Student: What is the target?

Tutor: An Imm1 family immunity protein from Klenkia terrae, or possibly one domain of it. The site is largely made of strands, with aromatic and aliphatic side chains beside polar ones and a glycine-rich loop.

Student: Here is the target sequence: MSTGTDVTMTWDGDGDRDPLSAPTTTDLTAAIERLDGARWSLVTVHRADGDLVVGGSAARGLIVYADLGPGRCWTALGTDRAGEDEVELVAGGQPGNYPSRVVLGLDAAVAAAAAFLTTGSLAPEIGWEEN

And the starting binder, a nanobody: QVQLQESGGGLVQAGGSLRLSCAASGRTDIIKIMAWFRQTPGKEREFVAAIRLHIDATLYADSVKGRLTISRGNAKNTVSLQMNVLKPDDTAVYYCAASEGMFGYKYDYWGQGTQVTVSS

This is the structural model for those sequences.
Amino acid sequence: MSTGTDVTMTWDGDGDRDPLSAPTTTDLTAAIERLDGARWSLVTVHRADGDLVVGGSAARGLIVYADLGPGRCWTALGTDRAGEDEVELVAGGQPGNYPSRVVLGLDAAVAAAAAFLTTGSLAPEIGWEEN
Amino acid sequence: QVQLQESGGGLVQAGGSLRLSCAASGRTDIIKIMAWFRQTPGKEREFVAAIRLHIDATLYADSVKGRLTISRGNAKNTVSLQMNVLKPDDTAVYYCAASEGMFGYKYDYWGQGTQVTVSS
Repeated sequence: MSTGTDVTMTWDGDGDRDPLSAPTTTDLTAAIERLDGARWSLVTVHRADGDLVVGGSAARGLIVYADLGPGRCWTALGTDRAGEDEVELVAGGQPGNYPSRVVLGLDAAVAAAAAFLTTGSLAPEIGWEEN
Repeated sequence: QVQLQESGGGLVQAGGSLRLSCAASGRTDIIKIMAWFRQTPGKEREFVAAIRLHIDATLYADSVKGRLTISRGNAKNTVSLQMNVLKPDDTAVYYCAASEGMFGYKYDYWGQGTQVTVSS
């Protein structure tokens, strides 16, 4: 099955990076594992039907956000879905204080991103908060 | 397409508190981030605080951490900046800004500004 040229992956870092066309799940996993909240702090999957963003640090915590169009935005929930403690993370080069309920571990973030890459859908095993 | 209106500025004694508000109108559904900047005479505009509206994630400049708090306001499409333990150095015009980008920081919309003056 061909994913076509409509699916791309971008990431932050040096600023002049060309998008990766037709990324594989291996490409995506490697990009997310590289996130360190410093030189590398954001990965975005671009599809015709929406974007999914993974930000933060593989070691410290990750944020996953899906923008499927106006009024159709979703934030992935971590295991503590009611958590309000602040976690300081850098995403897209920007520090921020994030409520702990939206902070995911590496495996969950990769699963959410891979599902979106391959299907365009929100991973069903992940909790999602609609905005 | 988006208009931003600040309010709540004024004159306050050092050590005092002030609460600024910014109301967004128009196509507010496209706004991902709202922020406060300030500008003192003769200086470049300076970032103060931001909030990602869908996540309630906040960011503060180091110079204001612990004294200023950005939050969603009580009214629809409003954010507030609670300013405590004010110093003369906090005197500035405070601008509300908004971005359509979730993690990029190009601020597409700006308010007219509200004056905050902290007397010693």

How do they meet?

Tutor: The structures and binding effects here are all computed, and however reasonable they look, none is measured. Numbering runs sequentially along each chain, not by an antibody scheme. The binder's CDR1 reaches target D67, its CDR2 lies along target Y65 and the stretch from P95 to Y98, and its CDR3 covers a hydrophobic patch around target L42.

Student: Each trial alters the best design so far, initially this one. What does R52Y in CDR2 do?

Tutor: It gives a predicted loss. Binder R52 only grazes target A91, Q94, P95, G96 and Y98, yet with tyrosine the model finds no reliable pose. Such light contacts explain little, though a rigid ring may fit worse than a flexible arginine.

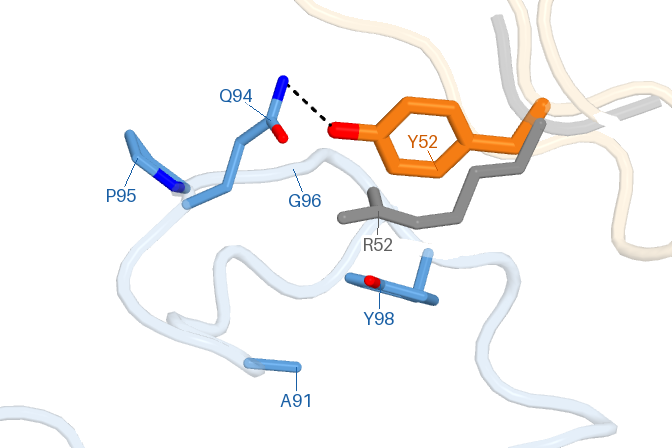
R52Y beside target Q94, P95 and Y98, with the old side chain gray, the new one orange and target residues blue. Here and below, any dashes link polar atoms that lie close in one sampled model; the text counts only contacts that most of the models share.

Student: And F103L, in CDR3?

Tutor: That is less likely to bind, by the model. Binder F103 rests on target L42, V53 and A91, and the leucine variant has no dependable placement. Leucine is hydrophobic too, but perhaps too small to fill this patch.

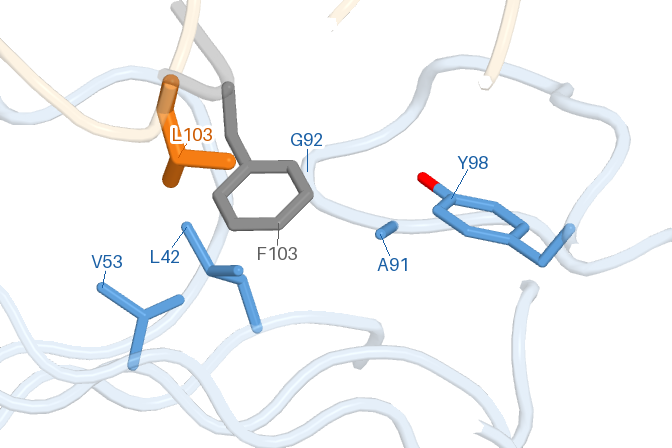
F103L with target L42, V53 and A91.

Student: What about H54R in CDR2?

Tutor: A predicted loss. The binder's histidine sits against target Y65 and N131, whereas arginine leaves the docking uncertain. A long, charged chain may not fit where a compact ring does.

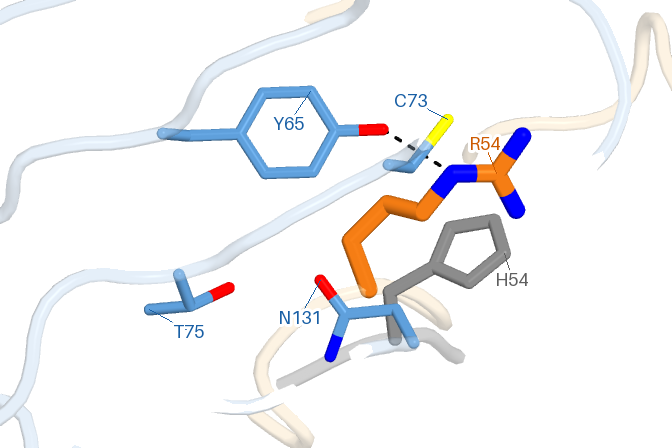
H54R near target Y65, C73, T75 and N131.

Student: Does H54L differ?

Tutor: It also makes binding less likely, by the model, and no convincing complex emerges. Leucine could in principle pack on target Y65, but it is neither flat nor able to hydrogen bond.

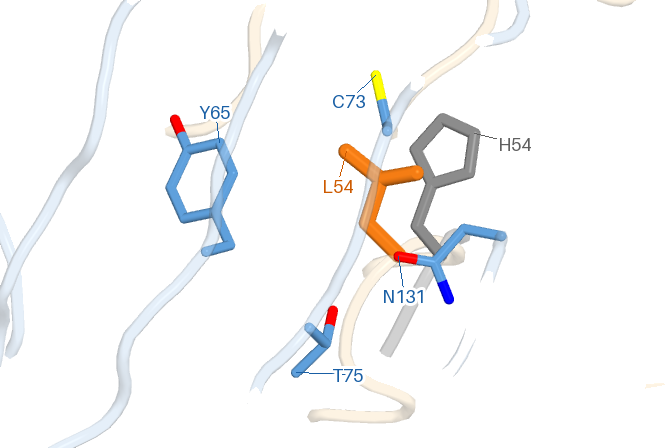
H54L with target Y65 and N131 among its neighbours.

Student: And H54I?

Tutor: The result is a predicted loss, with the pose unresolved. Isoleucine branches close to the backbone and probably mimics the ring poorly against target Y65 and N131.

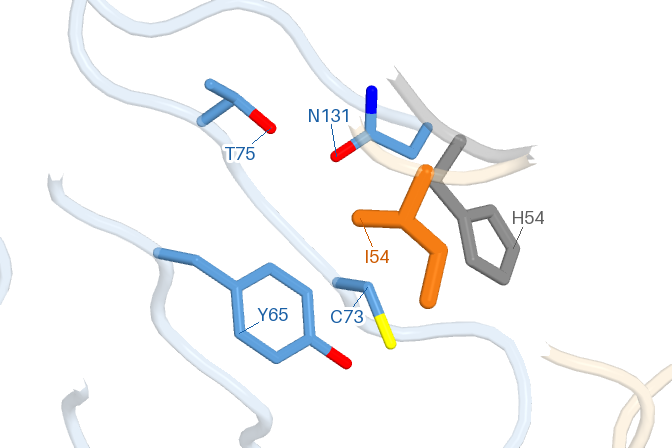
H54I shown with target Y65, C73, T75 and N131.

Student: How does T58L, further along CDR2, fare?

Tutor: By the model, it is less likely to bind. Binder T58 hydrogen bonds through its backbone to target N97, including a backbone-to-backbone pairing. Leucine keeps those backbone groups, so the contacts don't explain why the pose becomes uncertain.

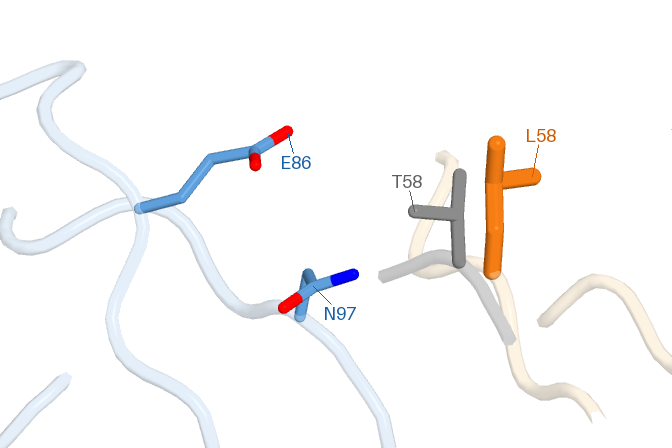
T58L beside target E86 and N97.

Student: What of T58V?

Tutor: Another predicted loss, without a trustworthy pose. Valine has nearly threonine's shape but a methyl in place of the hydroxyl, which hints that the hydroxyl helps support the pairing with target N97.

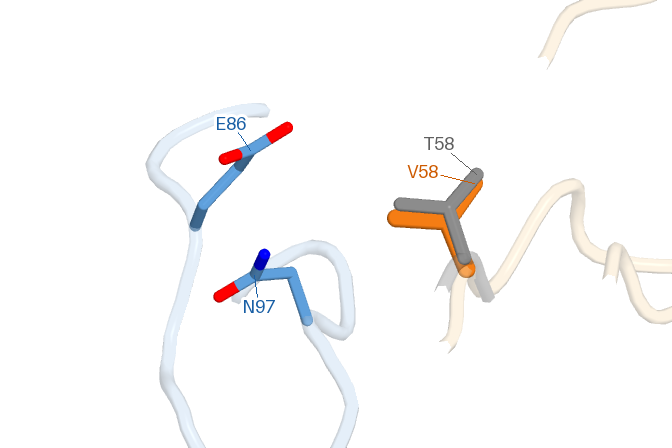
T58V with target E86 and N97.

Student: Back in CDR3, what does F103N do?

Tutor: It lowers the likelihood of binding, by the model, which cannot place it reliably. A small polar amide offers little to target L42, V53 and A91. Taken with leucine, this suggests the patch prefers a broad hydrophobic ring.

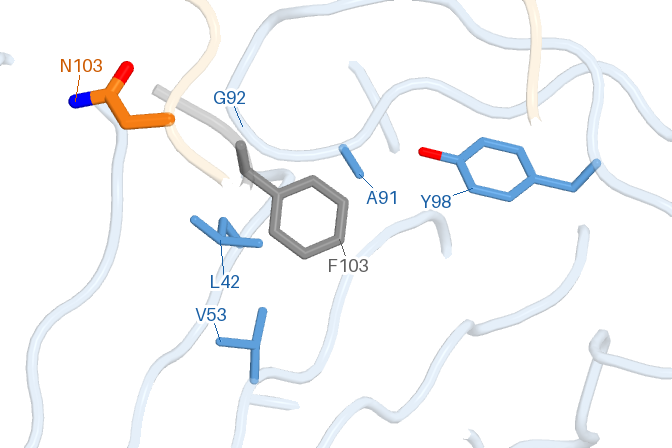
F103N, laid onto the earlier design's pose, with target L42, V53 and A91.

Student: And A57F in CDR2?

Tutor: That brings a predicted loss. Binder A57 tucks against target Y98, and with phenylalanine no clear arrangement forms. There may be room for little more than a methyl.

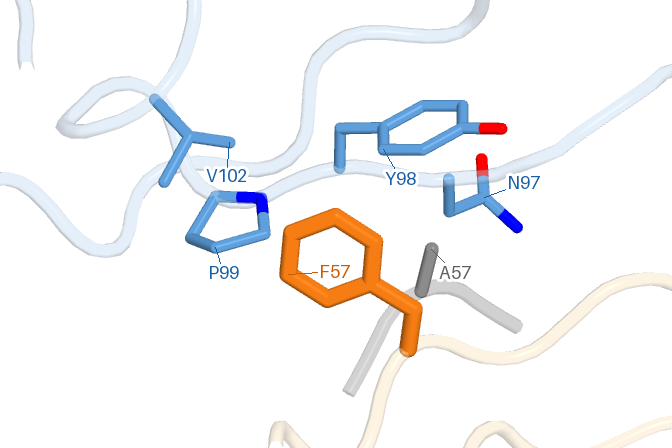
A57F near target N97, Y98 and P99.

Student: What happens with H54T?

Tutor: Binding is again less likely, by the model, and the pose is in doubt. Threonine is polar but may be too short to cover target Y65 and N131. Charged, hydrophobic and small polar replacements all fall behind, so histidine's flat, polar ring seems to matter.

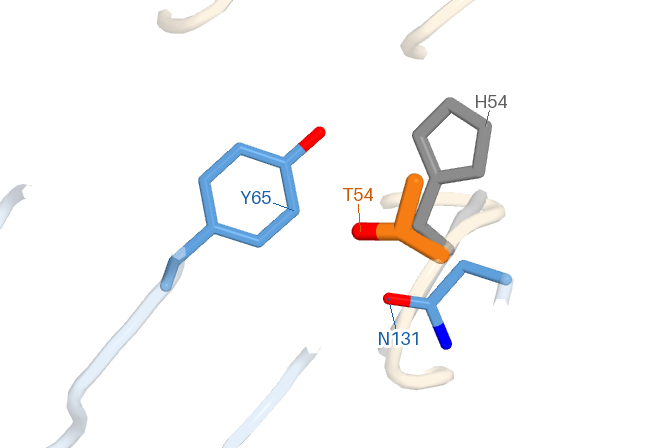
H54T with target Y65 and N131.

Student: How about T58Q?

Tutor: It comes out as a predicted loss, with no settled pose against target N97. Glutamine is polar, so polarity alone seems insufficient. Threonine's small size and hydroxyl together may suit this position, though its backbone contacts can't confirm that.

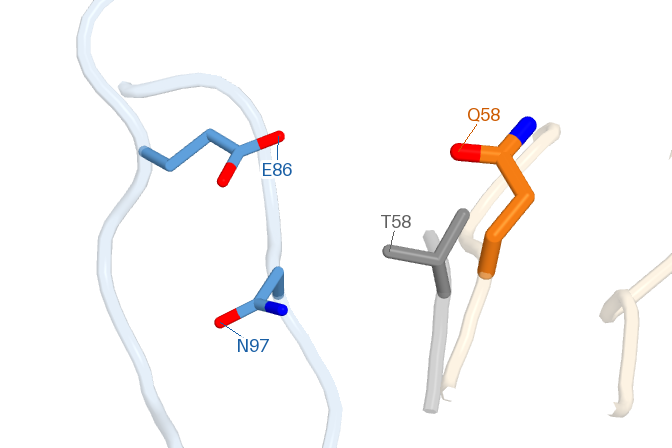
T58Q next to target E86 and N97.

Student: And K32S, in CDR1?

Tutor: This variant is less likely to bind, by the model. Binder K32 forms a salt bridge with target D67. Serine has neither the charge nor the reach for it, which plausibly explains why no firm pose remains.

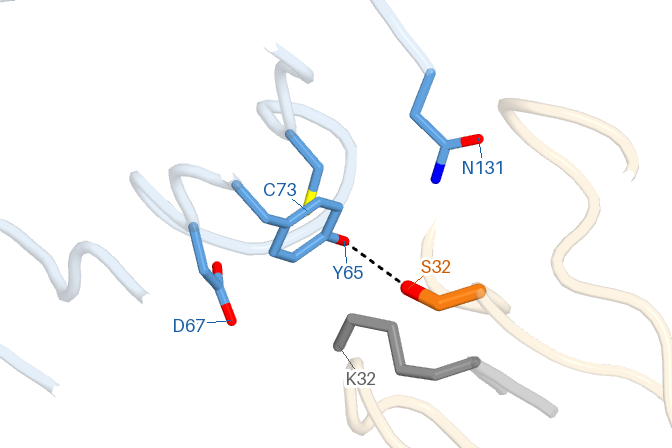
K32S with target Y65 and D67.

Student: What does K106E in CDR3 do?

Tutor: It produces a large predicted gain and is carried forward. Neither lysine nor glutamate keeps steady contact with the target. Elsewhere, binder H54 gains a hydrogen bond to target Y65 and packing on C73, while binder D56 forms a salt bridge with target R101. The charge reversal may alter how the loops settle, but the contacts don't show how.

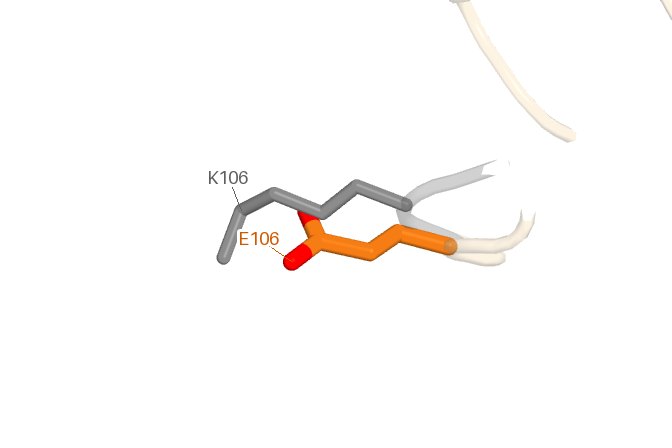
K106E, with no target residue close enough to draw.

Student: On top of that, what about G101R, also in the binder's CDR3?

Tutor: It is far more likely to bind, by the model, and is kept alongside K106E. This position has no lasting target contact before or after. Binder R52 gains a hydrogen bond to target Y98, although binder D56 now lies near the like-charged target E129. Replacing a flexible glycine might steady CDR3, but that is only an inference.

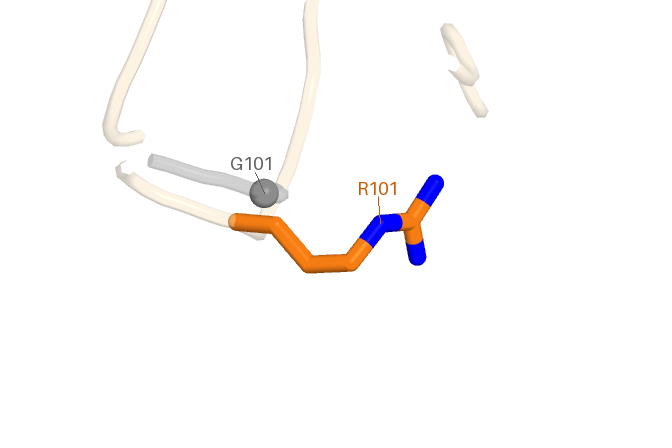
Binder G101R, with no target residue near enough to show.

Student: How does R52Y fare in this background?

Tutor: It shows a large predicted loss. Binder R52 now hydrogen bonds to target Q94 and Y98. Tyrosine bonds to Q94 and packs against it, but misses the bond to Y98, and new packing of binder I55 on target V102 doesn't compensate. Arginine's reach and multiple donors probably suit this spot, consistent with the earlier tyrosine trial.

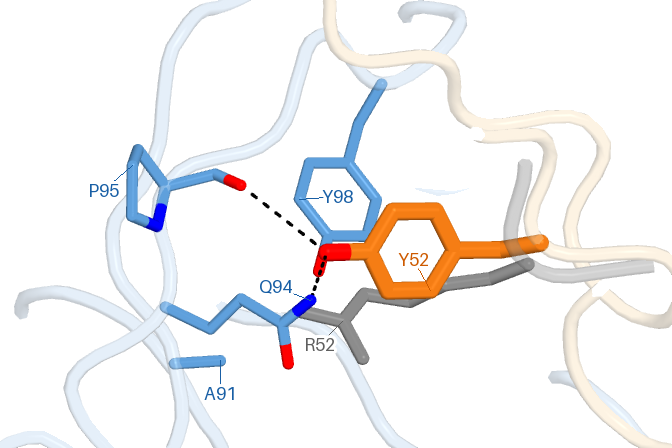
R52Y among target A91, Q94, P95 and Y98.

Student: And A57E?

Tutor: By the model, that is much less likely to bind. Glutamate touches target G96 and N97 as well as Y98, and binder R72 gains a hydrogen bond to target N131. But the hydrogen bonds from binder R52 to target Y98 and binder H54 to target Y65 disappear, as does binder L59's packing on target P95. As with phenylalanine, added bulk probably unseats CDR2.

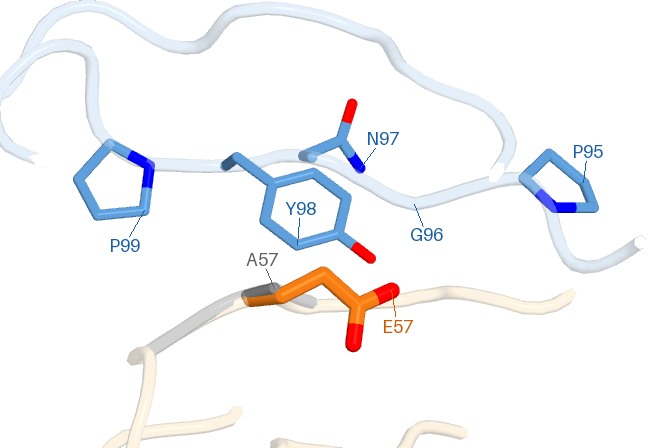
A57E with target G96, N97 and Y98.

Student: Which design is best overall?

Tutor: The one with K106E+G101R, a large predicted gain over the start, with a confidently modelled interface.

Its sequence is: QVQLQESGGGLVQAGGSLRLSCAASGRTDIIKIMAWFRQTPGKEREFVAAIRLHIDATLYADSVKGRLTISRGNAKNTVSLQMNVLKPDDTAVYYCAASERMFGYEYDYWGQGTQVTVSS

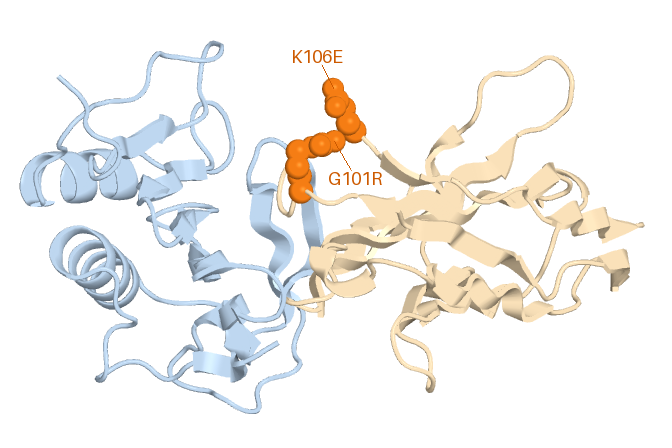
The final complex, target pale blue and binder pale orange, with the side chains that differ from the start as orange spheres.

Student: So what does this target want from a binder?

Tutor: The predictions favor a large aromatic at binder 103, covering target L42, V53, I63, A91 and G92. They favor lysine at 32 for target D67, arginine at 52 for target Q94 and Y98, and histidine at 54 to pack on and hydrogen bond with target Y65. Position 57 does best as a small alanine against target Y98, and 58 as threonine, with its backbone paired to target N97.

Binder I55, D56, L59, M102, G104 and Y105 also make contacts, but no trial replaces them. Away from steady contact, the predictions favor glutamate at binder 106 and, with it, arginine at 101, apparently for indirect effects. They argue against enlarging 57, shrinking 103, removing the charge at 32, putting tyrosine at 52, or trading H54 or T58 for the alternatives tried, and against accepting new contacts at the cost of CDR2's hydrogen bonds.